Nanobody mutations against a Brucellaceae CSD domain-containing protein

The nanobody covers a stretch of β-strands and adjoining loops on its target, a cold-shock domain (CSD) protein from Brucellaceae. The strands expose phenylalanine, methionine and isoleucine side chains, while the loops offer small polar and acidic residues.

Target sequence: MPLGKLKAWRNGYGFIETETGSDMFVHITAFQLAGEEPEVGAVYSYKNGIFKDKIIATHLKRVDEHGDG

Starting nanobody: QVQLQESGGGLVQPGGSLRLSCAASGGTISGSDMSWVRQAPGEGREWVSSIGPKGDITFYADSVKGRFTIARDNVKNTLYLLMDSLKSDDTAVYYCAKFDTTYEDGNKQHWGQGTQVTVSS

The predicted pose of the binder on its target:
Amino acid sequence: MPLGKLKAWRNGYGFIETETGSDMFVHITAFQLAGEEPEVGAVYSYKNGIFKDKIIATHLKRVDEHGDG
Amino acid sequence: QVQLQESGGGLVQPGGSLRLSCAASGGTISGSDMSWVRQAPGEGREWVSSIGPKGDITFYADSVKGRFTIARDNVKNTLYLLMDSLKSDDTAVYYCAKFDTTYEDGNKQHWGQGTQVTVSS
Repeated sequence: MPLGKLKAWRNGYGFIETETGSDMFVHITAFQLAGEEPEVGAVYSYKNGIFKDKIIATHLKRVDEHGDG
Repeated sequence: QVQLQESGGGLVQPGGSLRLSCAASGGTISGSDMSWVRQAPGEGREWVSSIGPKGDITFYADSVKGRFTIARDNVKNTLYLLMDSLKSDDTAVYYCAKFDTTYEDGNKQHWGQGTQVTVSS
């Protein structure tokens, strides 16, 4: 699963900086379906998907970067 | 401005192989992510694979992982998809896409015209 950091959030959508350095569009519904909140700076796993002929991020899951509690 | 033209599709038997090419003109693919997307009859488009600008980072849909290989040649300004172990479910029109690529740049995606792949006995 590719990883990306939510880099920017707007009203109802945002952009994930992907591992290639490109930004990928993500809609709030991807977070809602995942039970996640959009948090700028947080890292998510995602799948590439297609919506209205646009490659977008889907199936988000928050990735917890700290190993020890 | 960039124009993408796919080629290399055709009719192949199950288990066969094909290599698709996507030639770019009117602009360069250097510096951009590139993707393959397919559309089977009566279905929506499905993302297949993506490759980063240097060619060292690649991603695949689970349905093609281990069977398809994405590659790029930035000198020839061309994207490739090597398809092995083809199945009837791989029958689709295959499109290449160039991803323009920060949100400050308008986040545009440029698409080719498509090439037909048919896997049939």

All structures and outcomes described here are computed predictions, and none has been measured. Numbering runs sequentially along each chain and follows no antibody scheme.

At the start, the binder's framework residues Val37, Arg45, Trp47 and Trp111 gather around target Ile50 and Ile55. CDR1 and CDR2 meet the target loop from Glu19 to Ser22. CDR3 pairs with the backbone of target Asp23 and spreads across target Lys7, Ala8, Phe15, Met24, Lys54 and Ile55. Each design mutates the best nanobody so far, called the working design, and is compared with it.

1. Gln109→Asn, in CDR3, is predicted to be tolerated. Glutamine lies against target Lys54 and Ile55 and hydrogen-bonds to the Ile55 backbone. Asparagine, one methylene shorter, hardly reaches them, and binder Val37 and Trp111 also leave Ile55. These losses carry no evident cost, and the starting nanobody remains the working design.

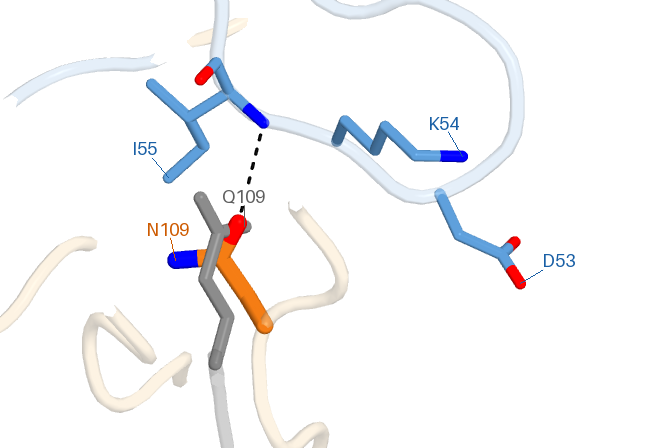
Gln109→Asn, with the old side chain gray, the new one orange, and target Asp53, Lys54 and Ile55 blue. In every panel, a dashed line is a polar contact in that particular model; the text follows the consensus of the predictions, so the two can differ.

2. Glu104→Arg, in CDR3, has a neutral predicted effect. Glutamate sits near the like charge of target Asp23, whereas arginine finds no lasting partner. Any repulsion relieved is probably minor, and Glu104 stays.

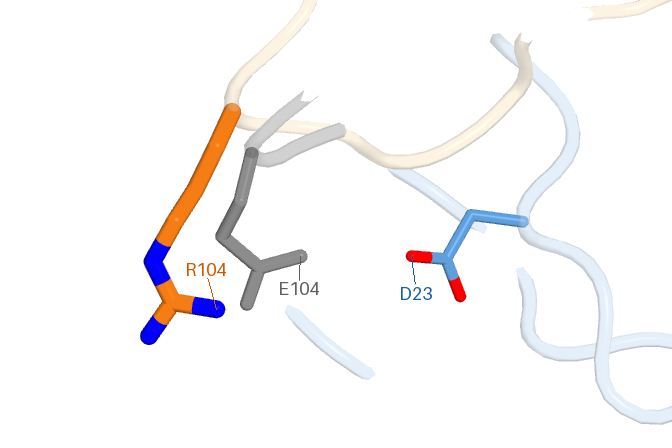
Glu104→Arg beside target Asp23.

3. Tyr103→Leu, in CDR3, is expected neither to help nor to hurt. Tyrosine covers target Lys7, Ala8, Phe15 and Asp23, and its backbone bonds to Asp23. Leucine only grazes Asp23, while binder Asn107 shifts from target Phe15 to Phe25. The aromatic ring seems dispensable, but the mutation is not adopted.

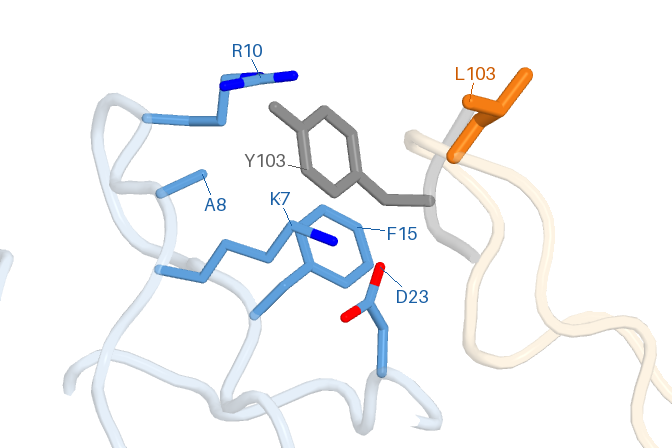
Tyr103→Leu with target Lys7, Ala8, Arg10, Phe15 and Asp23.

4. Gln109→Leu gives no predicted gain or loss. Leucine still rests against target Lys54 and Ile55, but its nonpolar side chain cannot bond to the Ile55 backbone. Binder Val37 and Trp111 again leave Ile55. The working design is unchanged.

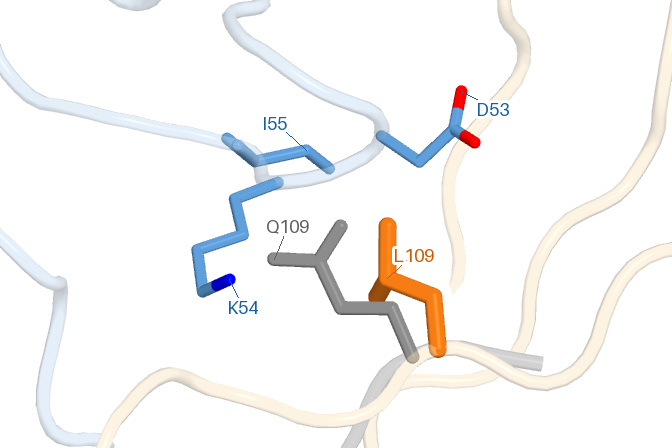
Gln109→Leu near target Asp53, Lys54 and Ile55.

5. Phe99→Leu, in CDR3, brings a predicted gain. Phenylalanine presses against target Met24 and Ile55, while leucine only brushes Ile55. Reduced contact does not explain an improvement, although a smaller hydrophobic side chain may be easier to accommodate here. Leu99 enters the working design.

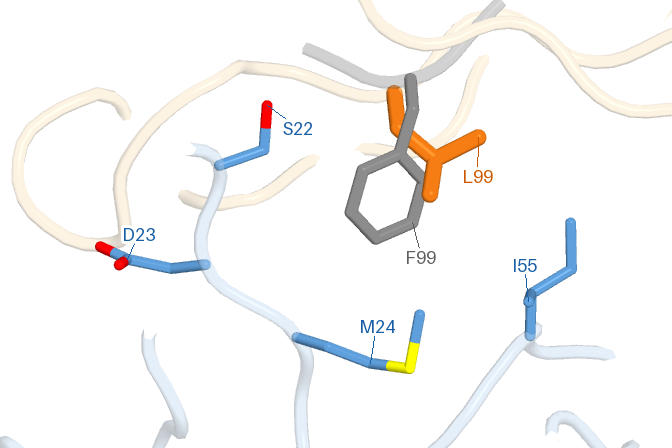
Phe99→Leu with target Ser22, Asp23, Met24 and Ile55.

6. Thr102→Tyr and Asn107→Leu, both in CDR3, are together predicted to be damaging. Threonine lightly touches target Asp23, and tyrosine makes no stable contact. Asn107 meets target Phe15 and bonds to the Asp23 backbone, whereas leucine meets target Phe25 and bonds through its own backbone to Lys54. Binder Tyr103 also loses its bond to Asp23. Poorer anchoring there may be the cost, but neither mutation can be singled out, and both are dropped.

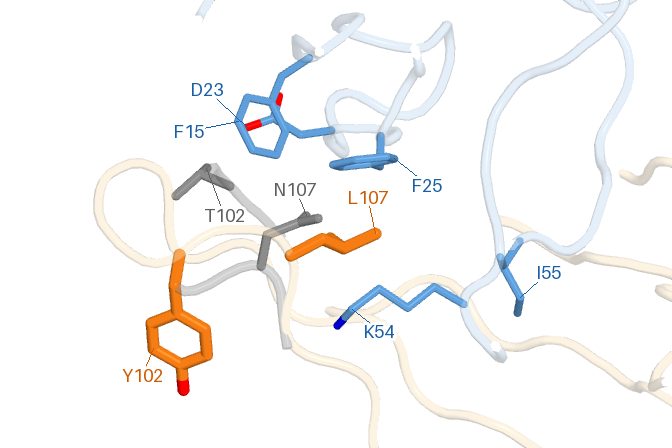
Asn107→Leu and Thr102→Tyr with target Phe15, Asp23, Phe25, Lys54 and Ile55.

7. Gln109→Asn, now alongside Leu99, has a negative predicted effect. The side-chain hydrogen bond moves from the backbone of target Ile55 to that of Asp53. Binder Trp111 follows it, and Val37 also loses Ile55. Since this mutation was tolerated earlier, the hold on Ile55 may matter more once Phe99 is gone. Gln109 stays.

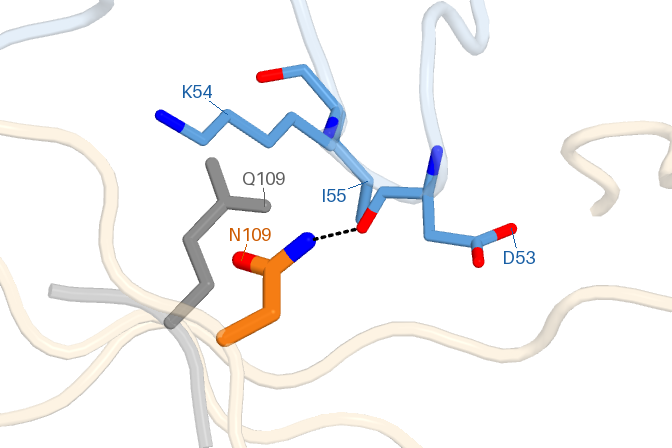
Gln109→Asn beside target Asp53, Lys54 and Ile55.

8. Ser35→Met in CDR1, with Thr101→Ile in CDR3, gives a large predicted loss. In the working design, Ser35 just reaches target Ile55 and Thr101 pairs backbone to backbone with target Asp23. The mutant cannot be placed reliably on the target, so contacts cannot explain the result or assign it to either larger side chain. Neither is kept.

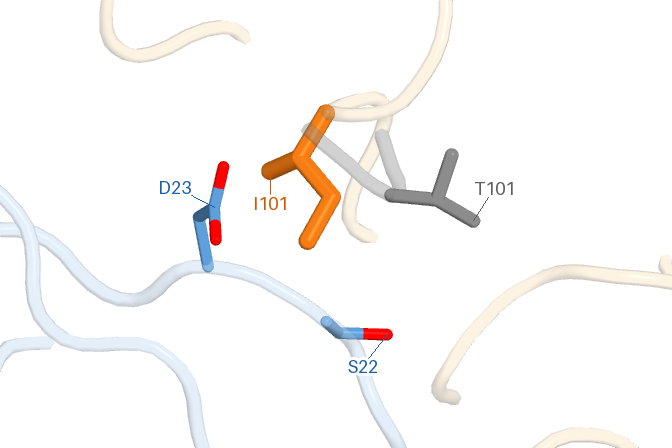
Thr101→Ile with target Ser22 and Asp23, the variant overlaid on the earlier design's pose.

9. Asp33→Thr, in CDR1, is predicted to be tolerated. Aspartate hydrogen-bonds to target Thr20 and Ser22, and threonine keeps only the Ser22 bond, while binder Thr101 gains contact with target Phe15 and Asp23. A negative charge appears unnecessary here, though the working design retains Asp33.

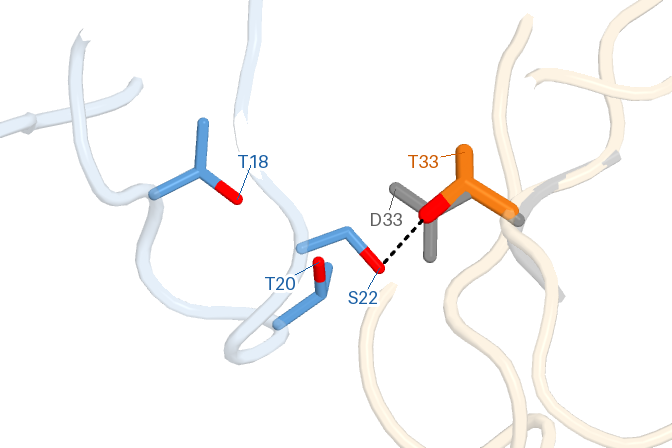
Asp33→Thr with target Thr18, Thr20 and Ser22.

10. Gln109→Val is expected to hurt. Short, branched valine only skims target Asp53, Lys54 and Ile55 and cannot supply glutamine's hydrogen bond. Binder Val37 and Trp111 lose Ile55 too. A salt bridge from binder Arg45 to target Asp53 apparently fails to compensate, and valine is discarded.

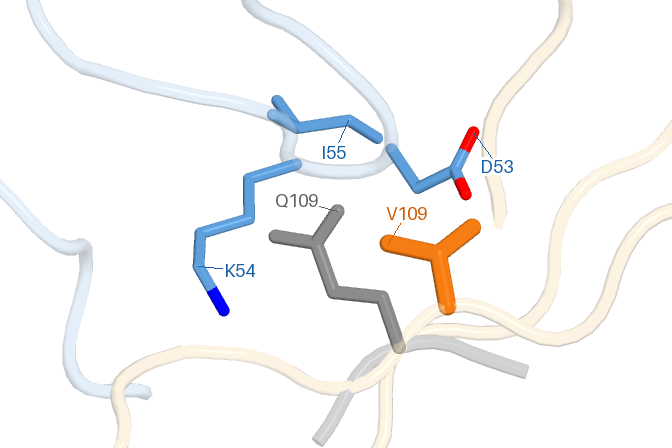
Gln109→Val near target Asp53, Lys54 and Ile55.

11. For Pro53→Asn in CDR2 with Gln109→Arg, the predicted effect is negative. Proline rests on target Thr20, which asparagine scarcely meets. Arginine keeps contact with target Lys54 but gives up Ile55 and its backbone bond. Either site could be responsible, and neither mutation is carried forward.

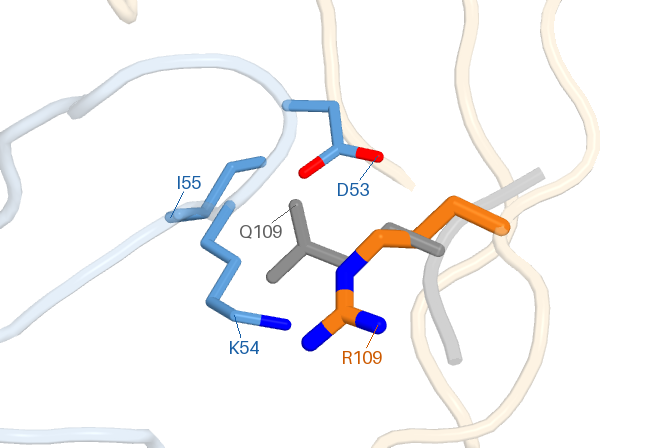
Gln109→Arg with target Asp53, Lys54 and Ile55.

12. Ser35→Trp is predicted to be damaging. Where serine hardly reaches target Ile55, tryptophan spans target Met24, Asn48, Ile50 and Ile55. However, binder Val37 loses Ile55 and Trp47 loses Ile50. The bulky indole may disturb existing framework packing, so its own contacts come at a price. Ser35 stays.

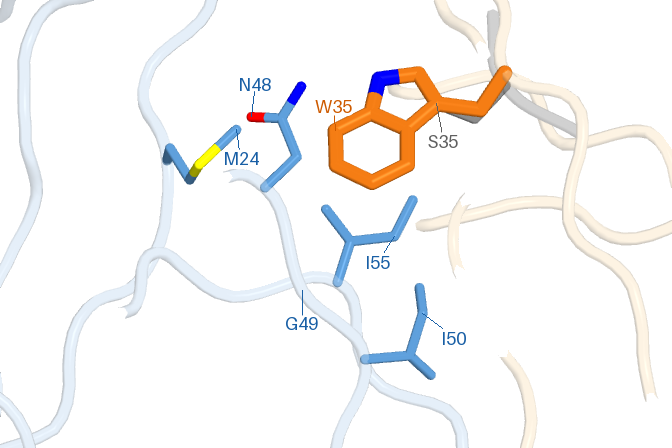
Ser35→Trp among target Met24, Asn48, Gly49, Ile50 and Ile55.

13. Tyr103→Arg produces a predicted loss. Tyrosine's contacts with target Lys7, Ala8 and Phe15, and its backbone bond to Asp23, give way to a glancing touch on Phe15. A positive side chain may be unwelcome near target Lys7 and Arg10. The mutation is set aside.

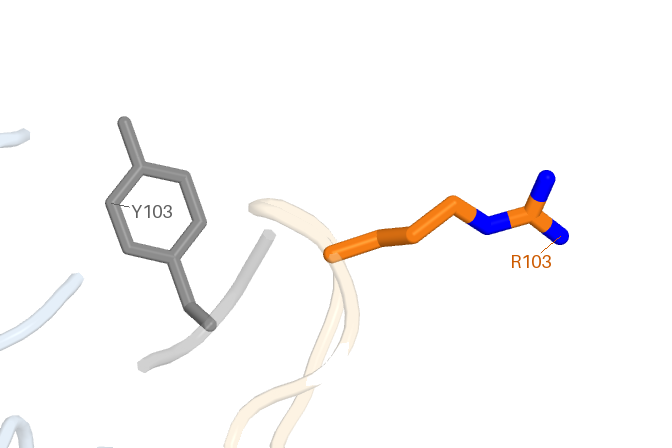
Tyr103→Arg, with the old binder overlaid on the new pose and no target residue near enough to draw.

14. Ile57→Arg, in CDR2, is expected to hurt. Isoleucine sits against target Thr20, whereas arginine forms a salt bridge with target Glu19, and binder Asp33 loses its packing against Thr20. An ion pair must compete with water and may not repay the lost fit. Ile57 is retained.

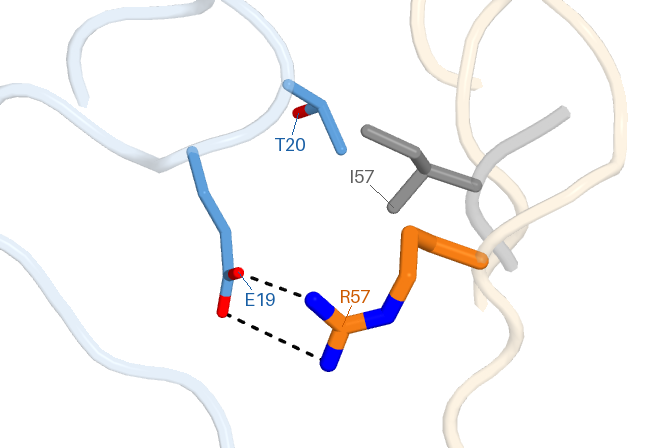
Ile57→Arg with target Glu19 and Thr20.

15. Tyr103→Ser combined with Gln109→Thr is a predicted loss. Serine holds none of tyrosine's contacts around target Phe15. Threonine lacks glutamine's bond to target Ile55, which binder Val37 and Trp111 also release. Both shorter side chains give up contact, so their shares cannot be separated, and the pair is dropped.

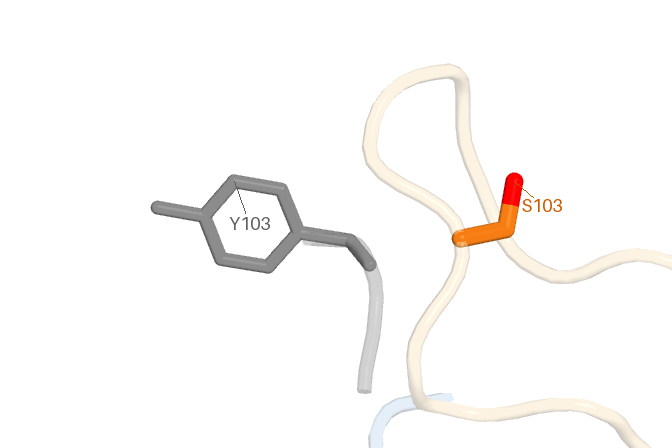
Tyr103→Ser, with the old binder superposed on the new pose and no target residue within drawing range.

16. Ile57→Ala has a negative predicted effect. The remaining methyl group makes little of isoleucine's contact with target Thr20, and binder Asp33 again loses its packing there. Together with the arginine result, this suggests that isoleucine helps seat the target loop. It stays in the working design.

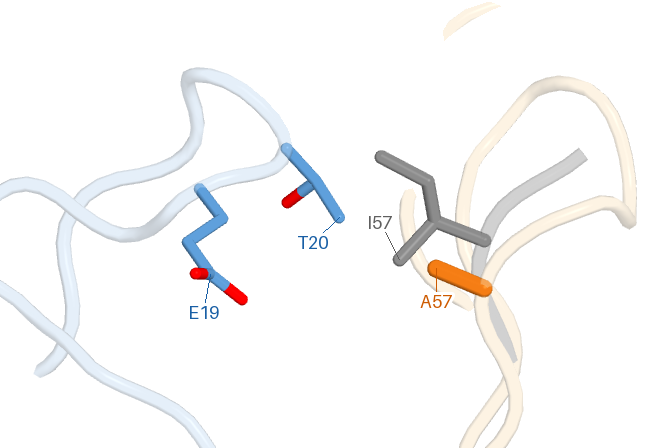
Ile57→Ala beside target Glu19 and Thr20.

17. Asp33→Asn with Pro53→His yields a large predicted gain. Asparagine preserves aspartate's contact and hydrogen bond with target Thr20 and bonds to Ser22 through its backbone. Where proline simply leans on Thr20, histidine pairs backbone to backbone with it and also covers target Gly21. Binder Leu99 gains a backbone bond to Ser22, and Ile57 moves from Thr20 to Glu19. Replacing proline frees a backbone NH, which may allow the pairing, but neither mutation is tested alone. Both join the working design.

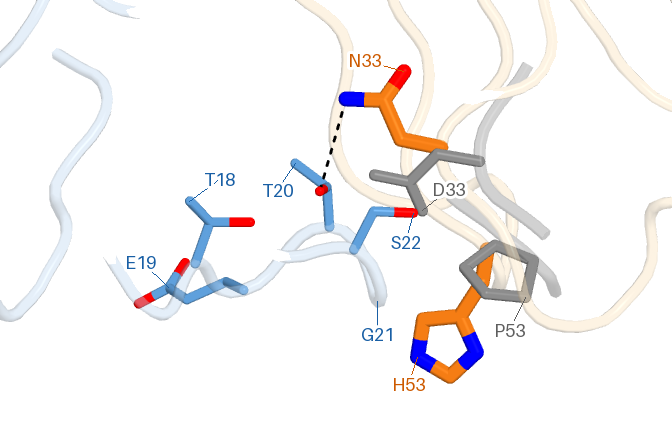
Asp33→Asn and Pro53→His along target Thr18 to Ser22.

18. Tyr103→Pro is predicted to be advantageous. Tyrosine by now contacts target Ala8, Arg10 and Phe15, and proline settles on Lys7, Ala8 and Phe15. Binder Thr101 shifts from target Met24 to Phe25. Unlike leucine, arginine and serine in earlier designs, proline stays on this patch, and its ring may also stiffen CDR3. It is carried forward.

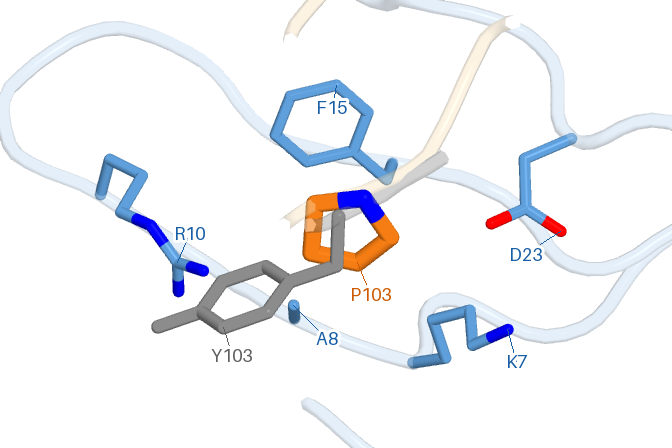
Tyr103→Pro with target Lys7, Ala8, Arg10, Phe15 and Asp23.

19. Asn33→Thr with Gln109→Asn makes essentially no predicted difference. Threonine keeps the contacts with target Thr20 and Ser22 and adds bonds to their backbones. Asn109 loses target Lys54 but this time holds the Ile55 backbone bond. The survival of both anchors may explain the tolerance. Neither mutation is adopted.

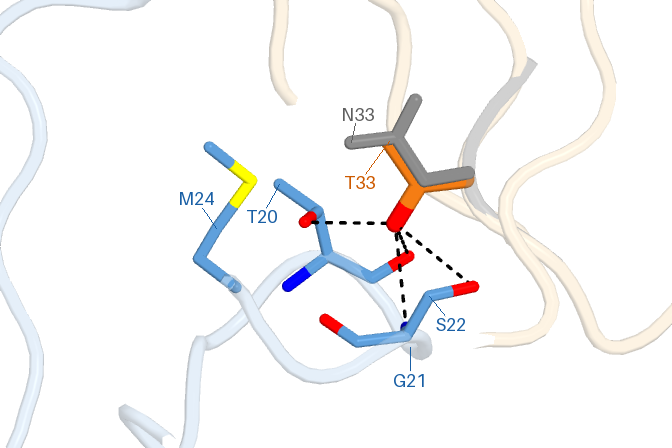
Asn33→Thr with target Thr20, Gly21, Ser22 and Met24.

The best nanobody overall is design 18, carrying Asp33→Asn, Pro53→His, Phe99→Leu and Tyr103→Pro. It represents a large predicted gain over the start, and its interface is modelled with confidence.

Final nanobody: QVQLQESGGGLVQPGGSLRLSCAASGGTISGSNMSWVRQAPGEGREWVSSIGHKGDITFYADSVKGRFTIARDNVKNTLYLLMDSLKSDDTAVYYCAKLDTTPEDGNKQHWGQGTQVTVSS

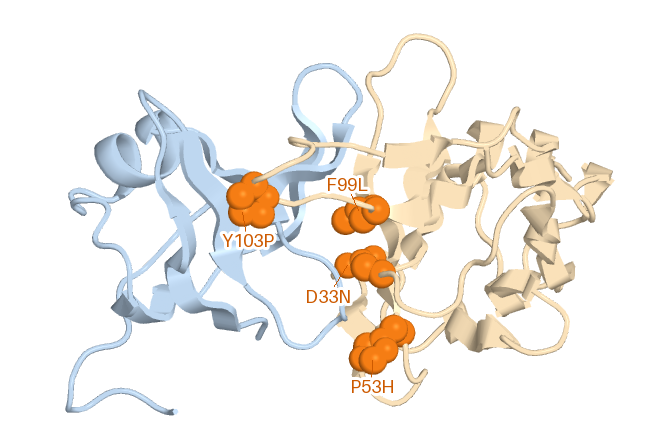
The final complex, with the target pale blue, the binder pale orange and side chains that differ from the start as orange spheres.

Along the target loop from Glu19 to Asp23, the predictions favor hydrogen bonds from the binder's backbone, supplied by Asn33, His53, Leu99 and Thr101. Binder position 33 suits a small polar side chain, with Asn33 and His53 favored as a pair. Position 57 does better with isoleucine than with alanine or arginine.

On the strands, the predictions favor moderately sized nonpolar side chains: leucine at binder position 99 beside target Ile55, and proline at 103 against target Lys7, Ala8 and Phe15. Binder Val37, Arg45, Trp47 and Trp111 cover the patch around target Ile50 and Ile55. With Leu99 present, position 109 is best served by an amide that reaches the Ile55 backbone, which glutamine does most consistently.

The predictions argue against tryptophan at binder position 35, Met35 combined with Ile101, Tyr102 combined with Leu107, arginine at 103 and valine at 109. Added bulk or a new salt bridge is not expected to help when it loosens the fit around target Thr20 or Ile55.